The target is a DUF302 domain-containing protein from Haliscomenobacter, with the sequence: MLKLFMCLLSVVLLGNKSCNSGALGDFVNLLKTSDKVELFVVEAFPTAAQEQTLDATYVADYKVSEFIPTDPAEATALTFAAVDVKNFDLINVKNCPFMAKYALRFSKGKDRVTMVISPAACGKARMIFASGAKEKNLELTPENSLEAAIQKIVSKQAIVK

The starting design is an 80-residue minibinder, with the sequence: SLASLSDAQEERLFDLVRAFFASMSLDEIADAMFEAADELNEIIRKYGEDDPQGQKALSILKRVNKIRQDVEDEKEAAAQ

Predicted starting complex, target first:
């Protein structure tokens, strides 16, 4: 009902003849139905495909410096935070560079969406389908629970090490 | 066309949006808001903020987002 209502509103008021889910809706739906979530520490900038090497691991073209294990409760918390609309500024765009630090890879069978995180103060999230064909950029709110959930997991690993 | 909506038509739209969000769970409201924002932001990108269509889409997005926040706050307060 709810998505059908917003789709019908889009058709009637916005002139959109299709009731298909938008690209961002497709991302969010995969996140909510994923069966696996992986957390990585990544380099700030992507590596061009011709410069990537077989002895390194890349997620959405970002070189992985560390894989951070998560338990099921932590994975659930990351997923809930990633789809919580309160964690995003859906209107304003910050004029600052995207400098990645973390990546979350959500899997549903063979389908994957990677959310790359540029943390505060330039809080941004970049969502990419595994093919690289589609991507959406989101602004993170200050003190959002997504970065908080990541930091909680990361801080636990630093103590154990 | 968004630019052709009268003030009265807009207010009826916003009353309807509020009623629908009020009937939804927090999770359903979030889904609807992500979809609405995606659609409205695409219009803003396409026409620009200097075009009447872009200006109206931005105005609608701001108002729908405010309604979402208000309804979410009311539901969270009622749950306490």
């Amino acid at each position: 009902m709810l998505k059908l209502f917003m789709c019908l509103l889009s058709v009637v008021l916005l002139g959109n003849k299709s009731c298909n889910s938008g690209a961002l809706g497709d991302f969010v739906n995969l996140l909510k139905t994923s069966d696996k979530v992986e957390l990585f520490v990544v380099e700030a900038f992507p590596t061009a495909a011709q410069e990537q090497t077989l002895d390194a691991t890349y997620v959405a073209d970002y070189k992985v410096s560390e894989f951070i294990p998560t338990d099921p409760a932590e994975a659930t918390a990351l997923t809930f935070a990633a789809v919580d609309v309160k964690n995003f500024d859906l209107i304003n765009v910050k004029n600052c560079p995207f400098m990645a630090k973390y990546a979350l890879r959500f899997s549903k069978g063979k389908d994957r969406v990677t959310m790359v995180i540029s943390p505060a103060a330039c809080g941004k999230a970049r969502m990419i389908f595994a093919s690289g064909a589609k991507e959406k950029n989101l602004e993170l709110t200050p003190e959002n629970s997504l970065e908080a959930a990541i930091q909680k997991i990361v801080s636990k690993q630093a103590i154990v090490k | 066309s968004l630019a052709s909506l009268s003030d009265a038509q807009e207010e009826r739209l916003f009353d309807l949006v509020r009623a629908f969000f009020a009937s939804m769970s927090l999770d359903e409201i979030a889904d609807a808001m992500f979809e609405a924002a995606d659609e409205l932001n695409e219009i803003i990108r396409k026409y620009g903020e200097d075009d009447p269509q872009g200006q109206k889409a931005l105005s609608i997005l701001k108002r729908v987002n405010k309604i979402r926040q208000d309804v979410e706050d009311e539901k969270e307060a009622a749950a306490q």

The site is largely hydrophobic, with lysines around it. The target's N-terminal helix presents F5, L13 and L14, a following helical segment presents L24, V28 and K32, and a later stretch of helix and loop supplies V83, V85, K86, F88, L90 and I91. Target K136 reaches in from a strand.

In the starting design, helix 2 of the binder makes most of the contacts, while helix 1 meets target F5 and helix 3 lies against target V85, K86 and I91. Every structure described here is predicted, and every outcome is inferred from those predictions rather than measured. Each step makes a change to the reference, the best design so far, which at first is the starting design.

The first step is F20->M in helix 1 of the binder, where the phenylalanine rests against target F5. The modelled interface is essentially unchanged, and the reference stays as it is. Methionine keeps the contact with F5, while binder E39 now meets target L14 and binder I60 meets target L13. A flexible hydrophobic side chain can apparently stand in for the ring, without any clear advantage.

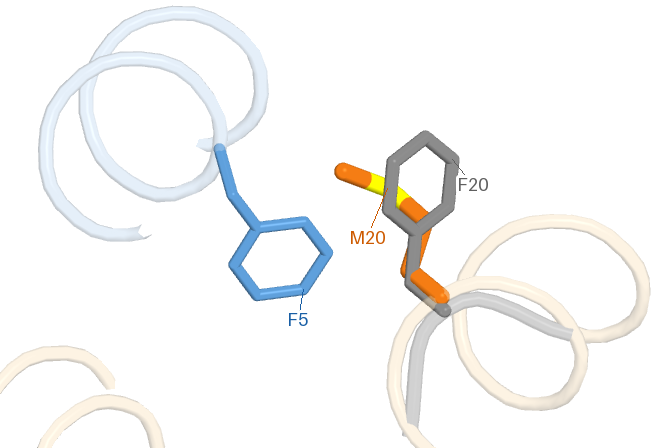
Binder change F20->M beside target F5, with the old side chain in gray, the new one in orange and the target in blue. In every panel, a dashed line is a polar contact in that particular model; the description keeps to bonds found in a majority of the models.

The next change, D31->Y in helix 2, replaces an aspartate that forms a salt bridge with target K32. The variant is a poorer predicted binder and is set aside. The tyrosine lies against target L2, G25 and V28, and other contacts appear, including binder S23 with target M1. However, the salt bridge is gone, as is the hydrogen bond from binder D38 to the backbone of target L24. The added packing seems not to repay the loss of these polar interactions.

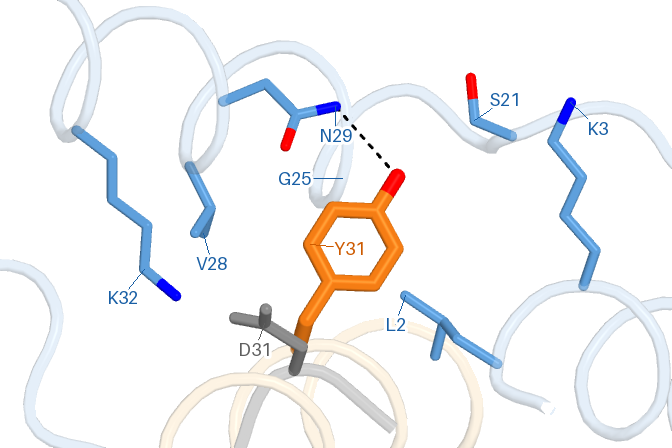
Binder change D31->Y among target residues including L2, G25, V28 and K32.

A32->G removes a methyl group in helix 2 that only grazes target M6. The calculation has no real preference between the two designs, so alanine is kept. Glycine has only faint contact with target L2, F5 and M6, which suggests that the methyl group contributes little to this reference.

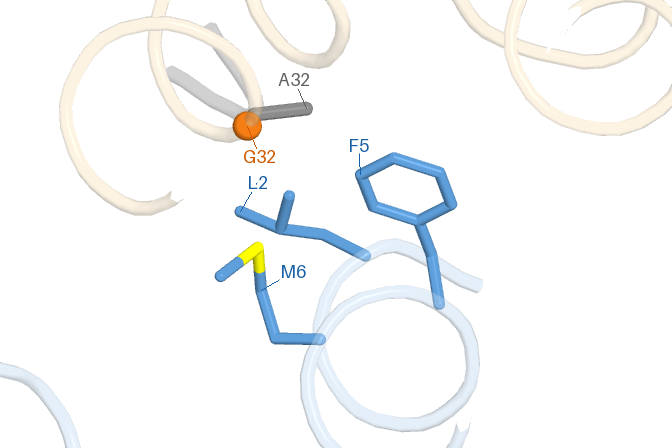
Binder change A32->G near target L2, F5 and M6.

In helix 3, R68->L replaces an arginine that leans on target V85. The modelled interface deteriorates sharply, and the change is dropped. The binder can no longer be placed on the target with confidence, so no contacts can be assigned to the leucine. Leucine might seem a natural partner for valine, but arginine can also pack through its long aliphatic stem while leaving its charged tip in water. That combination may be what suits this position.

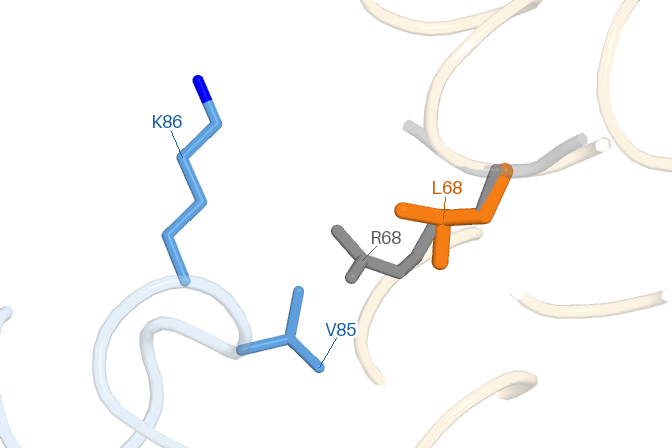
Binder change R68->L with target V85 and K86.

F34->L alters a helix 2 residue whose ring sits among target L24, V28, V83, V85, F88 and L90. This step is strongly disfavored by the calculation, and phenylalanine stays. No reliable binding arrangement emerges for the variant. The ring joins hydrophobic residues from separate stretches of the target chain, and the smaller, branched leucine probably cannot fill the space between them. Shape and volume can matter even when hydrophobic character is conserved.

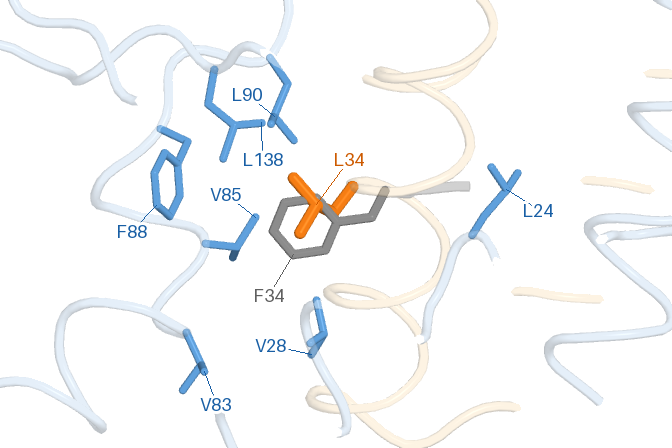
Binder change F34->L surrounded by target L24, V28, V83, V85, F88, L90 and L138.

The step E72->I concerns a helix 3 glutamate at the fringe of the interface, in marginal contact with target V85 and K86. The result is a far poorer predicted binder, which is discarded. Its position on the target is uncertain, and the sparse original contacts do not explain so large an effect. Losing a negative charge near target K86 may contribute, as may placing a β-branched residue in the helix.

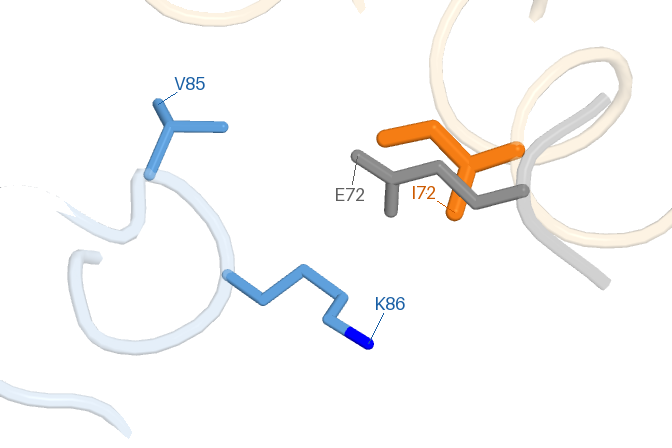
Binder change E72->I beside target V85 and K86.

One turn farther along helix 3, E76->R reverses the charge of a residue that makes a salt bridge with target K86. The modelled interface deteriorates, and the reference keeps its glutamate. The arginine brings a positive charge close to that lysine, so an attraction has probably become a repulsion. A new contact between binder E35 and target G22 does not appear to compensate.

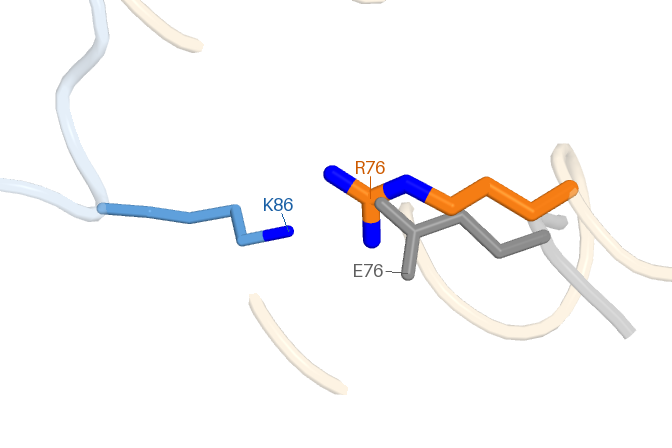
Binder change E76->R next to target K86.

Back in helix 2, D27->Y replaces the other aspartate that pairs with target K32. The calculation strongly disfavors the change, which is not retained. The predicted complex is too uncertain to show what the tyrosine touches. Together with the result at binder position 31, this suggests that target K32 is best served by keeping both neighboring carboxylates, although the bulk of the ring could also be at fault.

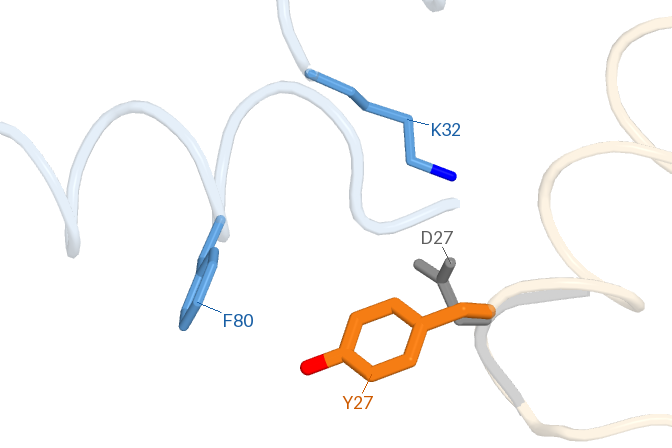
Binder change D27->Y, laid onto the earlier design's pose, with target K32 and F80.

The adjacent change, E28->V, replaces a helix 2 glutamate that just brushes target L2. The modelled interface improves, and this variant becomes the reference. The valine itself still has only slight contact with target L2. The gains lie elsewhere, as binder L13 meets target L8 and binder A36 meets target F5. Removing a charge beside the target's hydrophobic N-terminal helix may let the two surfaces settle together, though the valine's own contacts do not establish this.

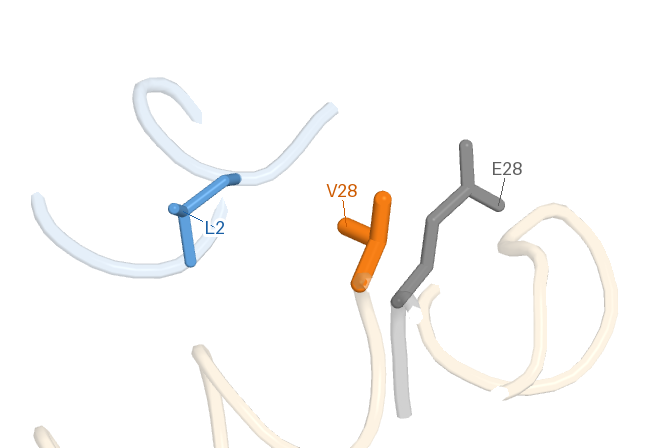
Binder change E28->V near target L2.

With that valine carried forward, E35->K reverses another charge in helix 2. In the reference, the glutamate lies against target M6, S21 and G25, and forms hydrogen bonds with S21 and the backbone of target G22. The lysine variant is a much poorer predicted binder and is rejected. It keeps contact with M6 and finds a salt bridge with target D26, but gives up the hydrogen bonds. Binder D31 also loses its bridge to target K32, and binder F34 leaves target L24 and V83 while gaining target F27. The new ion pair seems to come at the price of disturbing the center of the interface.

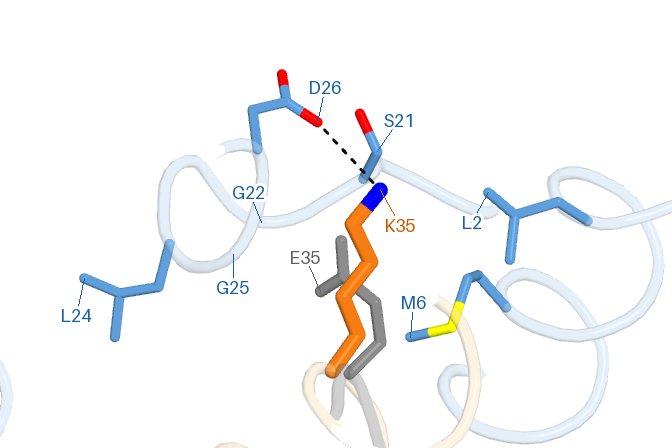
Binder change E35->K among target residues including M6, S21, G22, G25 and D26.

F21->Y adds a hydroxyl group to a helix 1 ring that, in the current reference, rests on target F5. The modelled interface deteriorates greatly, so phenylalanine remains. The tyrosine has no consistent contact with the target. Binder L13 and L16 also lose target L8, and binder F20 loses target L4. A hydroxyl is costly to bury without a hydrogen-bond partner, and here it may loosen the fit of helix 1 against the target's N-terminal helix.

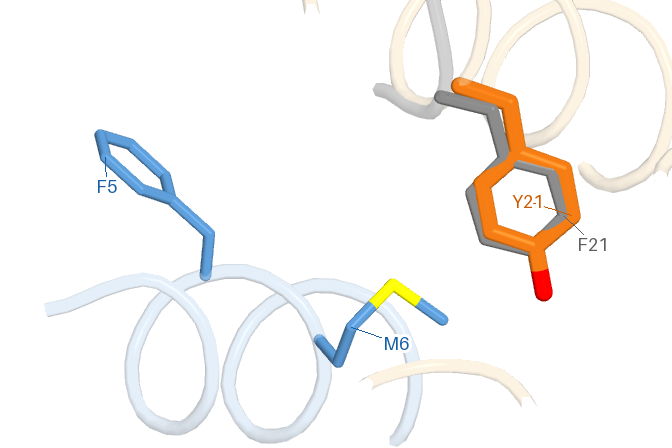
Binder change F21->Y with target F5 and M6.

A30->G removes the methyl group with which this helix 2 residue touches target V85. The change is favored by the calculation, and the new reference carries both E28->V and A30->G. Glycine retains only a glancing contact with V85, and no new contacts account for the gain. Although glycine usually destabilizes a helix, the extra room may let neighboring residues sit more comfortably on the target.

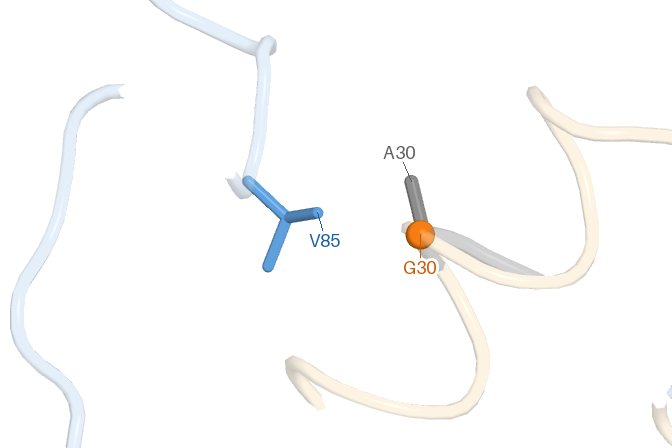
Binder change A30->G beside target V85.

The step A36->I enlarges a helix 2 alanine that lies against target F5. It yields a poorer predicted binder, and the reference stands. The isoleucine reaches target L8 instead, while binder L13 loses target L8 and V12, and binder L16 also loses L8. The larger side chain appears to compete with helix 1 for the same hydrophobic surface.

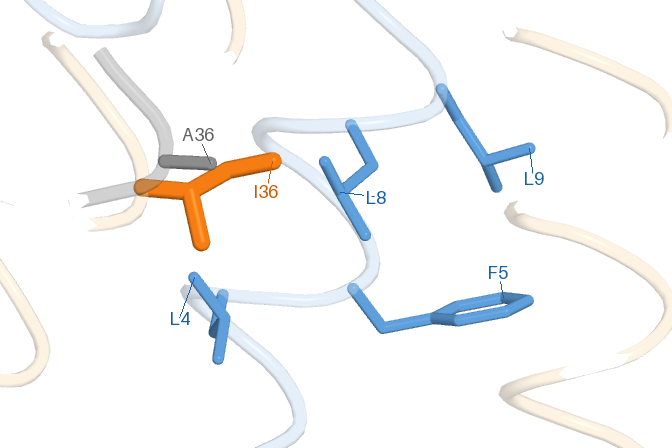
Binder change A36->I with target L4, F5, L8 and L9.

D31->L returns to a helix 2 aspartate that still bridges to target K32. The calculation disfavors this change, and it is not adopted. Leucine makes hydrophobic contact with target L2 and V28, but the salt bridge disappears. Binder E35 also loses its hydrogen bond to target S21, and binder E39 its contact with target L13. An aromatic and an aliphatic replacement have each added packing here and fallen short, which points to the charge as the useful feature.

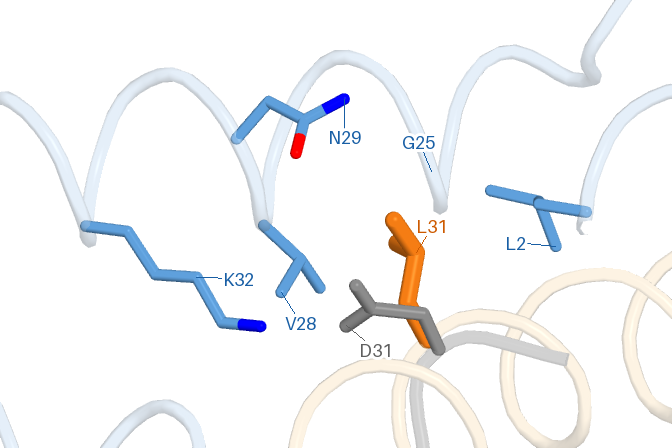
Binder change D31->L among target L2, G25, V28, N29 and K32.

A32->Y puts a large ring in place of a helix 2 alanine that now sits against target F5. The modelled interface deteriorates severely, and alanine is retained. The binder shifts on the target, with the tyrosine touching target V11 and K17 and forming a hydrogen bond to the backbone of target G15. Binder L13 loses target L8 and V12, while new pairings form, such as binder L5 with target F5. Since glycine is tolerated here in the starting design, the likely problem is a lack of room for the ring in the original arrangement.

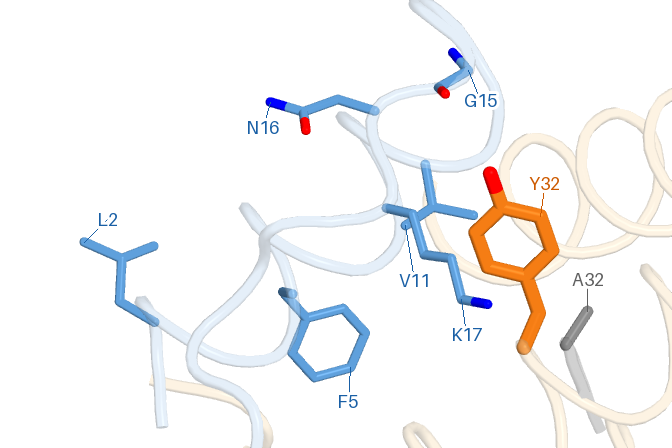
Binder change A32->Y with target residues including F5, V11, G15 and K17.

The best design overall combines E28->V and A30->G. It is a far better predicted binder than the starting design, and its interface is modelled with confidence. Its sequence is: SLASLSDAQEERLFDLVRAFFASMSLDVIGDAMFEAADELNEIIRKYGEDDPQGQKALSILKRVNKIRQDVEDEKEAAAQ

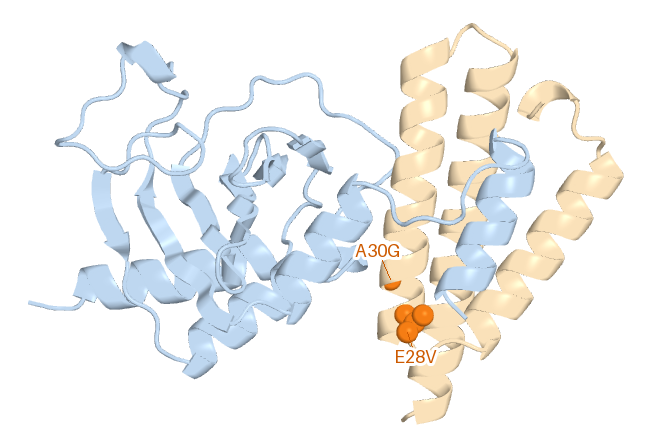
The whole final complex, with the target in pale blue, the binder in pale orange and the changes E28->V and A30->G marked by orange spheres.

Against this target, the predictions favor a binder that fits the hydrophobic surfaces closely and answers the surrounding lysines with acidic residues. Binder position 34 prefers phenylalanine to leucine in the pocket that includes target L24, V85 and F88. Around target F5, binder position 21 prefers phenylalanine to tyrosine, whereas position 20 accepts either phenylalanine or methionine. Carboxylates are favored at binder positions 27 and 31, facing target K32, at 76, facing target K86, and at 35, for hydrogen bonds to target S21 and G22. Binder R68 and E72 are also best kept, modest though their contacts look.

The computed gains come from binder positions with little direct contact, namely valine in place of glutamate at 28 and glycine in place of alanine at 30. The predictions argue against enlarging the binder's alanines at 32 and 36, reversing the charges at 35 and 76, or trading a salt bridge to target K32 for more hydrophobic contact.